Mutating a minibinder against an N-acetyltransferase domain-containing protein

The target is an N-acetyltransferase domain-containing protein from Actinomycetota.

Target sequence: MDYELVRLTEFDTGLIQELTMMEADAFGDGGLNHWTFPVFIKHGAVYVLKKDGAICGIADIIRDWLDPGLVFIVGFLVRKELRGKRLGSRFLGELLTALKRDGARVVQLTVDDKNSRALELYKKAGFKNIAELSDEYGPGIDRMLLELGLEG

Starting binder: SEMEKDMEELKKILEEMDEFLREGGKVSPEEMKELMKKFKGFEKKLFKVMEKYEGDPEFQKFLDKELYPLLARVFVGMRRLMPQRMLS

Structure prediction before any mutation:
């Protein structure tokens, strides 16, 4: 299979529109959009996974500007029609390798504690639960803060 | 100019948010609500201004050199205070 992980460094209107549609499909109003992608591309990171030249996954990264070795995965998605085919695991593995190469020492993310599939994915990759976050503004919505140290 | 005024208004909103995020050790639920309201207002203004100056090279330079770095800093600050509810 011809999978390629690419870190975006440039963008145009067509690319941003495609990414925004993918984000909306995955996250609704919570996804990145036309205004936020330029910030992430230029000052954080956006990685896309391509299959046969077509974008099939997006990872949105915040990088701490005081400690650039600390990164947070804000969004991680695979196209709906490709979910459940182990693509997420492959994408995450390639993403973590790229993040380490690009200087990350610690990766953090949150996940809804009811999202057992995502929890399994991250725990198998070595993420540890380091905190439980209760959202007072959204009763019954709890998230777990997961962390992975990238050796080196 | 009118573009300079619009650019300064966008910066001022983000600078106020950045200052708040750096100075506030604790953020109450009410303060969080106000912060999100302020950001939503910023986003609305940004959308209008980007449409107004679409294709203008001076405006694009402002985005690249001044606004996006400041906005990235605000995102980091908001991430530490309410990290997951905003972005995922």
């Amino acid at each position: 299979m011809d999978y390629e992980l690419v870190r975006l460094t440039e963008f145009d209107t067509g690319l941003i529109q495609e990414l925004t549609m993918m984000e909306a499909d995955a996250f609704g109003d919570g996804g990145l959009n036309h205004w936020t992608f330029p910030v992430f591309i230029k000052h954080g990171a956006v990685y896309v996974l391509k299959k046969d030249g077509a974008i099939c996954g997006i990872a949105d990264i915040i990088r701490d500007w005081l400690d650039p070795g600390l990164v947070f995965i804000v969004g991680f998605l695979v196209r709906k029609e490709l979910r459940g085919k182990r693509l997420g695991s492959r994408f995450l593995g390639e993403l973590l390798t790229a993040l380490k190469r690009d200087g990350a020492r610690v990766v953090q993310l949150t996940v809804d504690d009811k999202n057992s599939r995502a929890l399994e994915l991250y725990k198998k990759a070595g993420f540890k639960n380091i905190a439980e976050l209760s959202d007072e503004y959204g009763p019954g919505i709890d998230r777990m803060l997961l962390e992975l140290g990238l050796e080196g | 100019s009118e573009m300079e005024k619009d650019m300064e208004e966008l910066k001022k909103i983000l600078e106020e948010m950045d200052e708040f995020l750096r100075e506030g050790g604790k953020v109450s639920p009410e303060e969080m609500k106000e912060l999100m309201k302020k950001f939503k207002g910023f986003e609305k203004k940004l959308f209008k201004v980007m449409e107004k100056y679409e294709g203008d090279p001076e405006f694009q330079k402002f985005l690249d050199k001044e606004l996006y770095p400041l906005l990235a800093r605000v995102f980091v600050g908001m991430r530490r205070l309410m990290p997951q509810r905003m972005l995922s």

All structures and outcomes here are computed predictions, not measurements.

The first mutant is L87->K, in the binder's tail, where leucine has no stable contact with the target. The binder is now predicted to bind more readily, and this mutant becomes the baseline, the design on which further mutations build. K87 pairs its backbone with target F76 and V78, hydrogen-bonds to A26 and lies against F27, L77 and R83. With the target's positive R83 so close, the gain probably reflects how the tail settles more than the added charge.

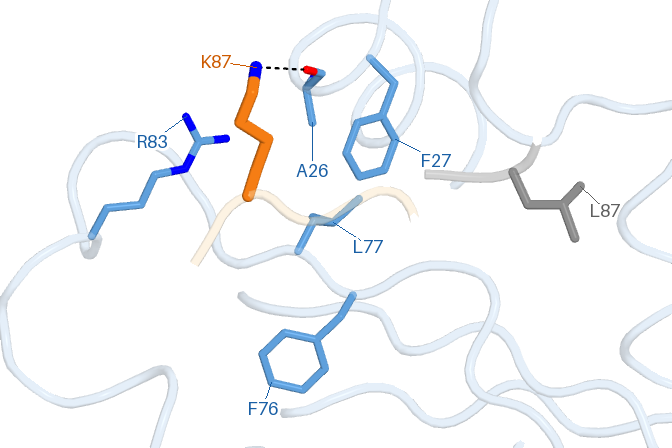
L87->K near target A26, F27 and R83, with the old side chain gray, the new one orange and target residues blue. Here and below, any dashes link polar atoms that lie close in one sampled model; only those that persist from model to model count as bonds in the text.

Next comes R73->V/R79->Y/K87->Y. Binder R73 touches target W65, R79 touches target I62 and F72, and K87 holds the tail against the target. The modelled interface is far worse than the baseline's, and the mutant is dropped. No reliable binding pose emerges, so the damage cannot be traced to one mutation.

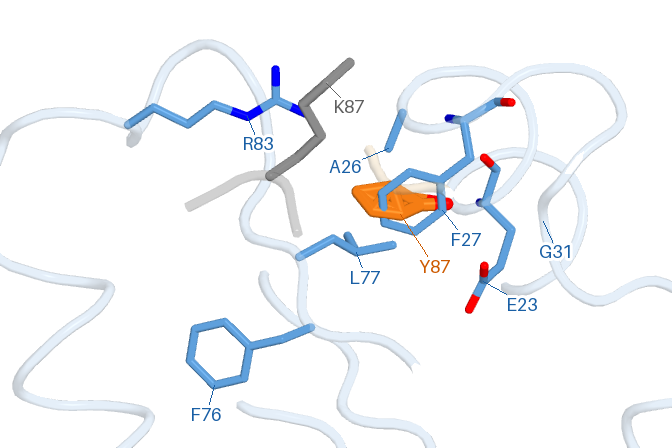
K87->Y overlaid on the earlier pose, near target A26, F27 and R83.

R79->L/Q84->I/M86->L changes R79 along with two tail residues: Q84, which contacts target V74 and Y122, and M86, which lies among target F76, A118, L121 and Y122. Predicted affinity turns out far lower, and the baseline stays. The binder cannot be placed with confidence, leaving no contacts to explain why.

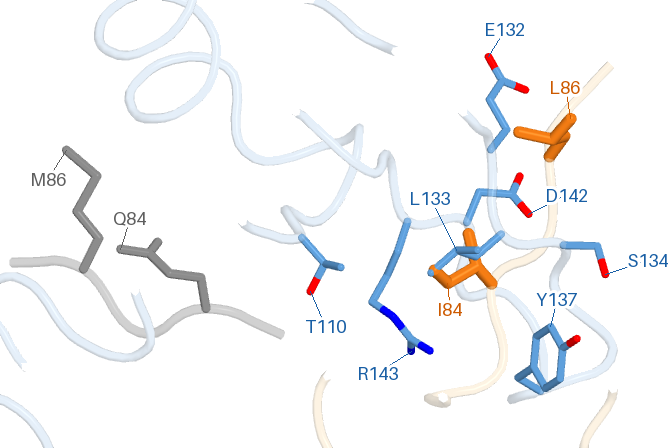
Q84->I/M86->L overlaid on the earlier pose, with target T110, L133, Y137 and R143.

In V27->A/F47->Y/Y68->A, the old residues touch target Y137, W35 and the P38 and V39 pair, respectively. With these mutations, engagement will likely be severely impaired, so none is kept. The pose is again uncertain. The two alanines may remove useful packing, though no single effect is isolated.

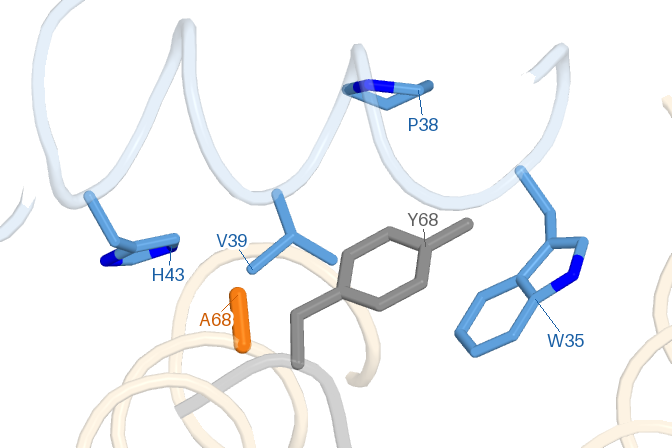
Y68->A beside target W35, P38, V39 and H43.

Y68->F removes only the hydroxyl from the third-helix tyrosine resting on target P38 and V39. The model says this weakens the interface, so tyrosine stays. F68 keeps target V39 but loses P38, suggesting that the hydroxyl helps position the ring.

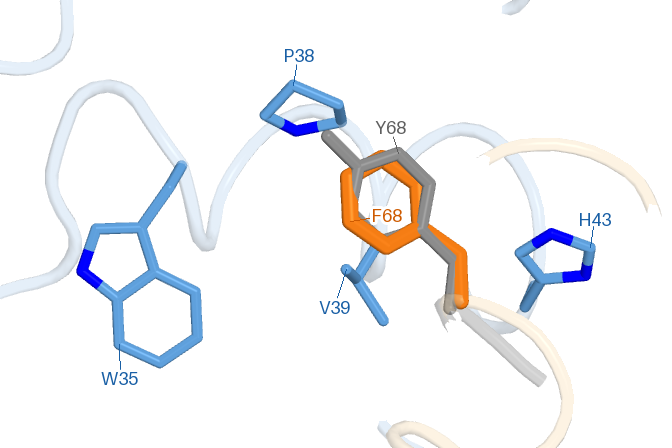
Y68->F beside target P38 and V39.

R73->Q replaces the third-helix arginine lying against target W65. We should expect looser binding, and arginine is retained. Glutamine only grazes the tryptophan, and binder R85 loses its backbone pairing with target F76. Arginine's long, flat-tipped, positive side chain may suit the aromatic ring better.

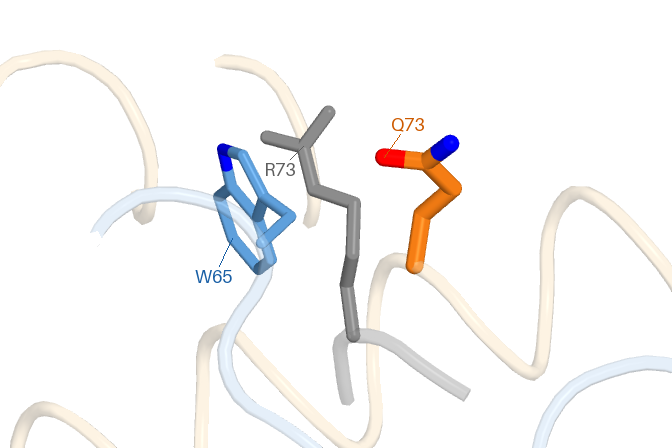
R73->Q beside target W65.

M50->Y/R80->Y alters a second-helix methionine touching target W35 and a third-helix arginine whose backbone hydrogen-bonds to target R143. In the prediction the binder now binds more readily, and both mutations enter the baseline. Y50 meets target H34. Y80 keeps the backbone bond, covers target F72, L133 and L145, and hydrogen-bonds to Q108. A ring with a polar tip seems suited to this largely hydrophobic patch, although the credit belongs to the pair.

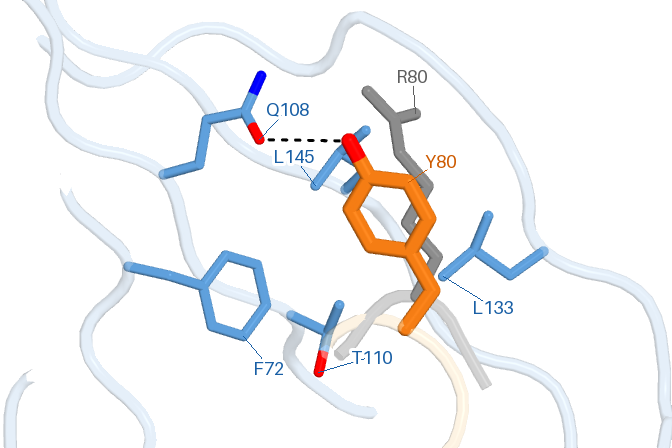
R80->Y among target F72, Q108, L133 and L145.

F75->L/M86->Y follows. Binder F75 sits against target W35, V39 and F40, and M86 against target I73, F76 and Y122. The interface is likely worse than that of the baseline, which stands. L75 retains only target F40, while Y86 trades target I73 for A118 and L121. Reduced coverage at 75 is a plausible cause, but the tail also rearranges.

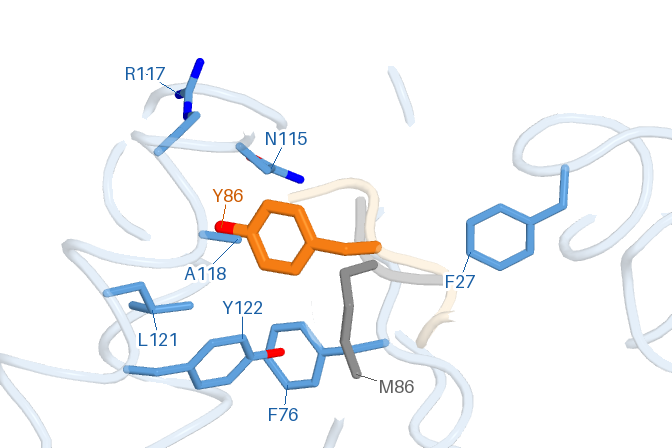
M86->Y among target F76, A118, L121 and Y122.

Q84->E puts a charge on a tail residue that now rests against target V111 and D112, hydrogen-bonding to the latter's backbone. Computed affinity is about unchanged, and glutamine stays. E84 keeps both neighbours and hydrogen-bonds to target N115, perhaps offsetting repulsion from D112.

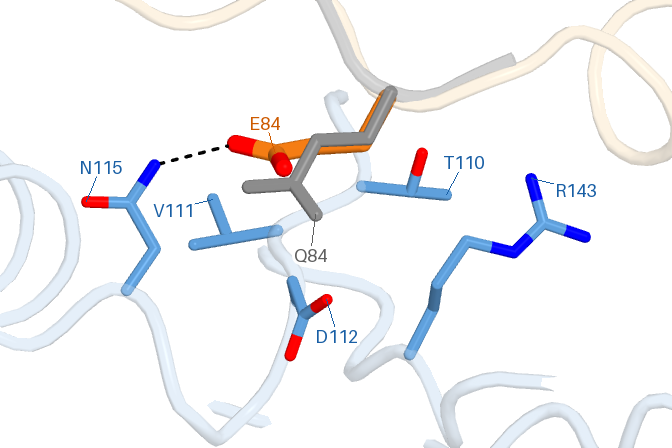
Q84->E near target V111, D112 and N115.

Q84->S shortens that same side chain beside target V111 and D112. Engagement will likely be enhanced, and serine joins the baseline. S84 hydrogen-bonds to both the backbone and side chain of target T110 while still touching V111. A small polar residue probably lets the tail sit snugly here.

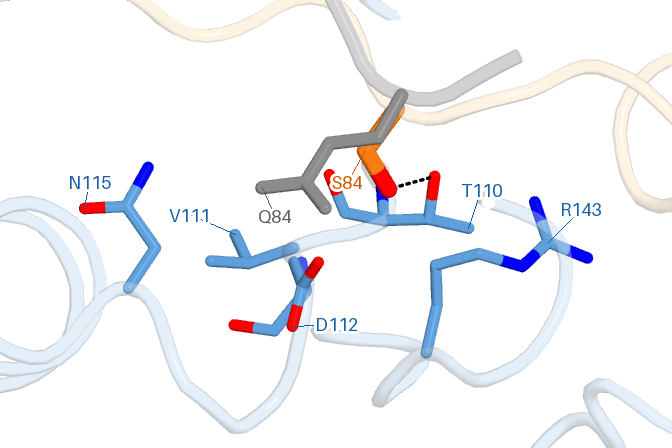
Q84->S near target T110, V111 and D112.

M32->K/F75->L changes the second-helix methionine on target Y137 and the phenylalanine spanning target W35, T36, V39 and F40. The model indicates a weaker interface, so neither is adopted. K32 forms a salt bridge with target E136, but L75 again reaches only target F40. The recurrence casts suspicion on leucine, although it is not tested alone.

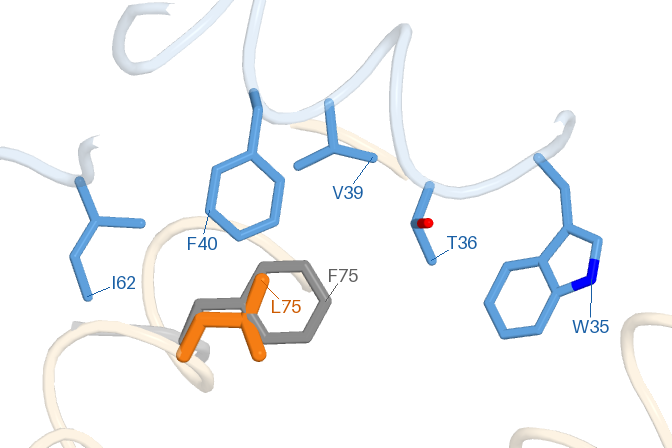
F75->L beside target W35, T36, V39 and F40.

In P29->K/F47->D/L81->I, the proline touches target E136, the phenylalanine touches target W35, and the leucine just brushes target R143. We should expect roughly steady binding, and the baseline is unchanged. K29 meets target G138, while D47 and I81 make only glancing contacts. The ring at 47 appears dispensable, unless the other mutations compensate.

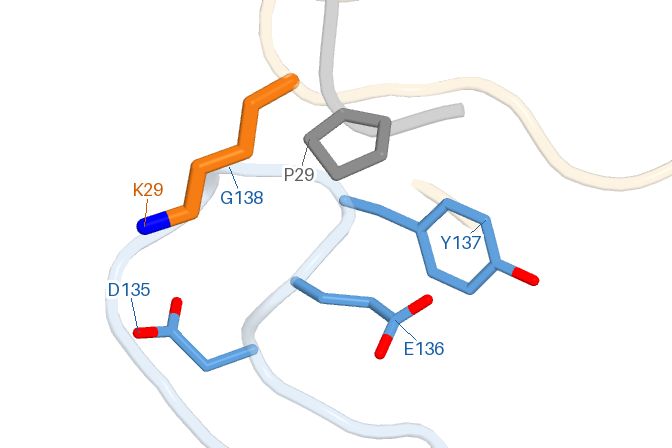
P29->K near target E136, Y137 and G138.

F47->D/F75->L/Y80->D replaces three aromatic residues: F47 on target W35, F75 on the target helix from W35 to F40, and Y80 on target F72, Q108, L133 and L145. The binder is now predicted to bind less readily, and the mutant is set aside. D47 hydrogen-bonds to target H34 and W35, but L75 loses target W35 and D80 packs against only target F72. Lost hydrophobic coverage may outweigh the new bonds.

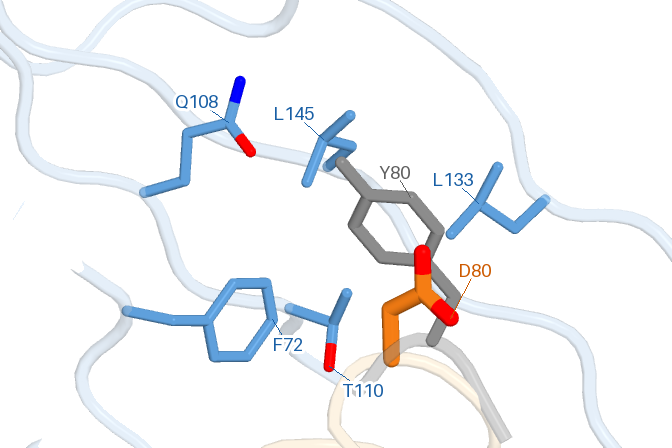
Y80->D among target F72, Q108, L133 and L145.

M32->D/Y50->L swaps the methionine on target Y137 and a tyrosine that now only skims target H34. The modelled interface falls below the baseline's, so both are discarded. D32 shifts to target P139 and sits near the negative D135, while L50 scarcely reaches target W35. Charge repulsion is a reasonable suspect.

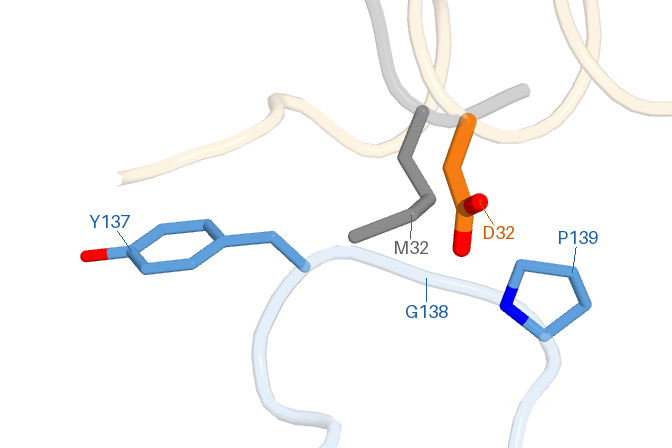
M32->D near target Y137, G138 and P139.

L46->M changes a second-helix residue lying against target W35. Predicted affinity comes out about the same, and the baseline stays. Methionine touches the same tryptophan, suggesting that either hydrophobic side chain can serve.

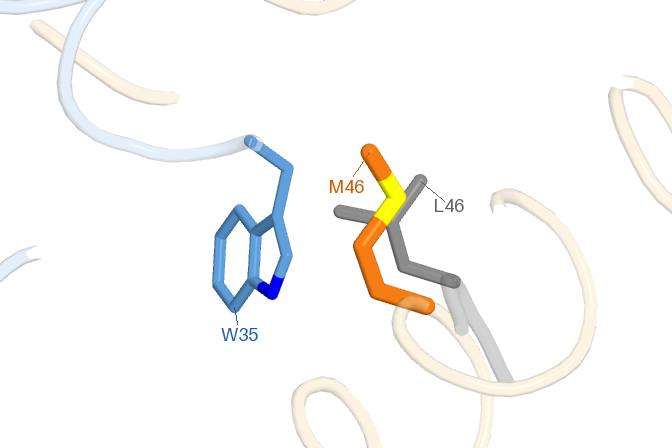
L46->M beside target W35.

S84->K replaces the serine bonded to target T110 and touching V111. Engagement will likely be greatly impaired, so serine remains. K84 loses those contacts and only grazes target V74 and R143, while binder Y80 loses its backbone bond to R143. Since glutamine and glutamate are accommodated, the trouble may be lysine's extra reach and positive charge near a target arginine.

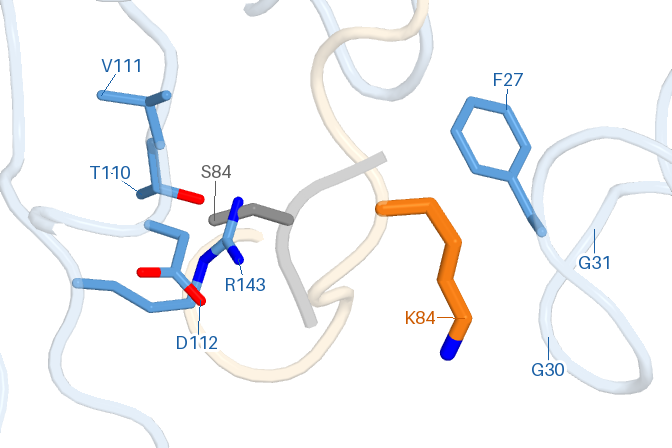
S84->K near target T110, V111 and R143.

M32->K/L46->M/F47->D combines three second-helix mutations, at the residue on target Y137 and two on target W35. The model says the interface strengthens, and all three enter the baseline. K32 keeps target Y137 and forms a salt bridge with D135, despite the nearby R143. M46 rests on target W35, and D47 hydrogen-bonds to it. The new polar pairings plausibly help, though their shares cannot be separated.

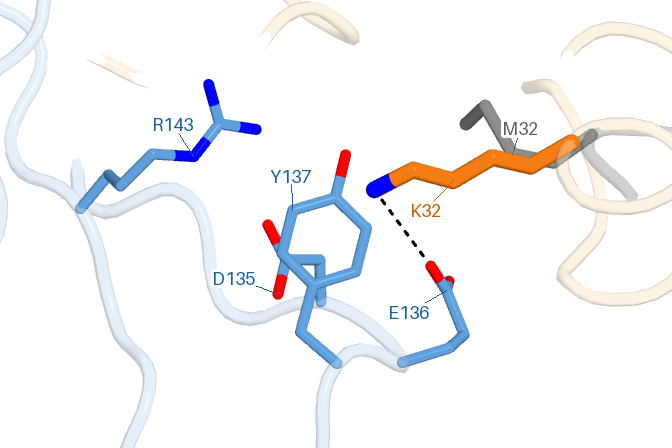
M32->K among target D135, E136, Y137 and R143.

F42->R alters another second-helix residue in contact with target W35. We should expect much looser binding, and phenylalanine is kept. R42 finds no lasting partner, and binder E43 and L71 also lose the tryptophan. The phenylalanine probably helps organize the binder's packing around that ring.

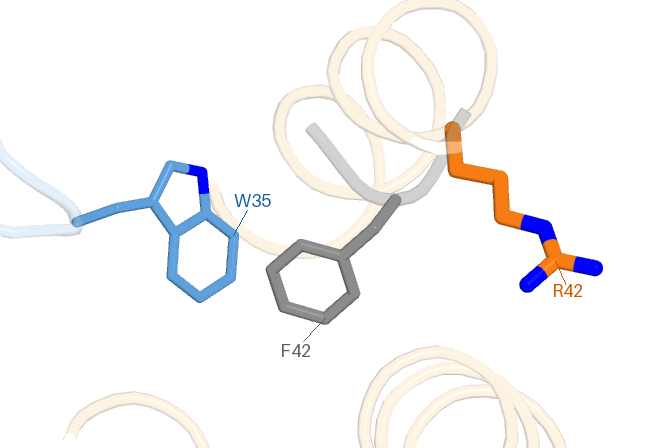
F42->R beside target W35.

K87->L restores the original residue where lysine contacts target A26, F27, L77 and R83 and pairs with the backbone of F76 and V78. The binder is predicted to bind much as before, and lysine stays. L87 keeps the backbone pairing and most of the packing. In this later design the tail apparently settles without lysine; the contacts do not explain why it mattered earlier.

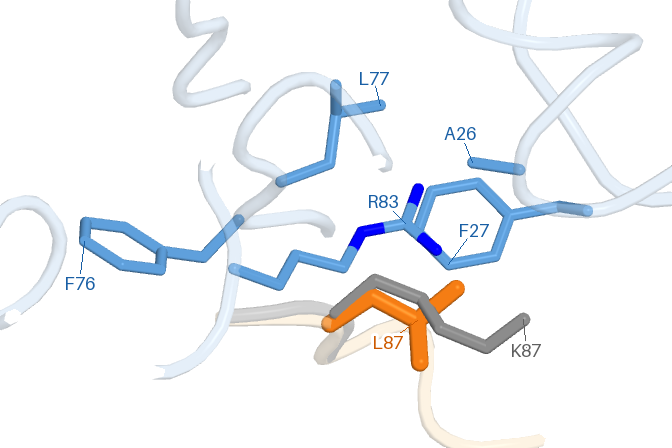
K87->L near target A26, F27, F76 and R83.

The best design overall carries M32->K/L46->M/F47->D/M50->Y/R80->Y/Q84->S/L87->K. It is predicted to bind far better than the starting binder, with a confidently modelled interface.

Final binder: SEMEKDMEELKKILEEMDEFLREGGKVSPEEKKELMKKFKGFEKKMDKVYEKYEGDPEFQKFLDKELYPLLARVFVGMRYLMPSRMKS

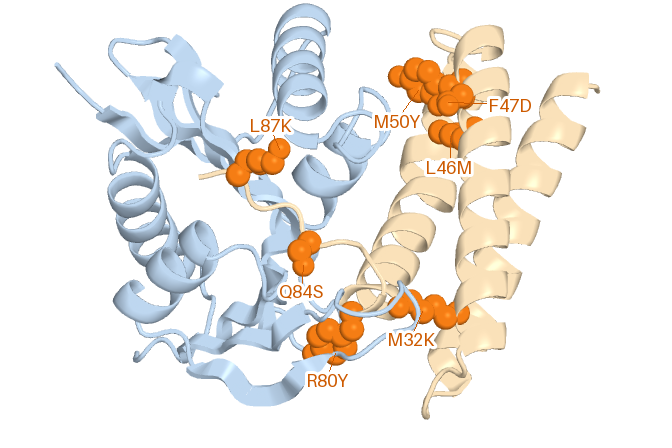
The final complex, with the target pale blue, the binder pale orange and mutated side chains as orange spheres.

Along the binder's helices, the predictions favor broad packing by large side chains. Target W35 is best served by phenylalanine at binder position 42 and leucine or methionine at 46, while 47 can offer a hydrogen bond instead of a ring. Tyrosine is preferred at 68 against target P38 and V39, and arginine at 73 against target W65. Evidence from combined mutations also supports phenylalanine at 75, tyrosine at 80 on the patch around target F72, and lysine at 32 near the target's acidic D135 and E136.

In the tail, the predictions favor a small hydrogen-bonding residue at 84, facing target T110, and backbone pairing from 87 to target F76 and V78, which either lysine or leucine supports in the final design. They argue most clearly against arginine at 42 and lysine at 84, and also against removing the hydroxyl at 68 or putting glutamine at 73. More tentatively, they discourage shrinking 75 or placing aspartate at 32 or 80.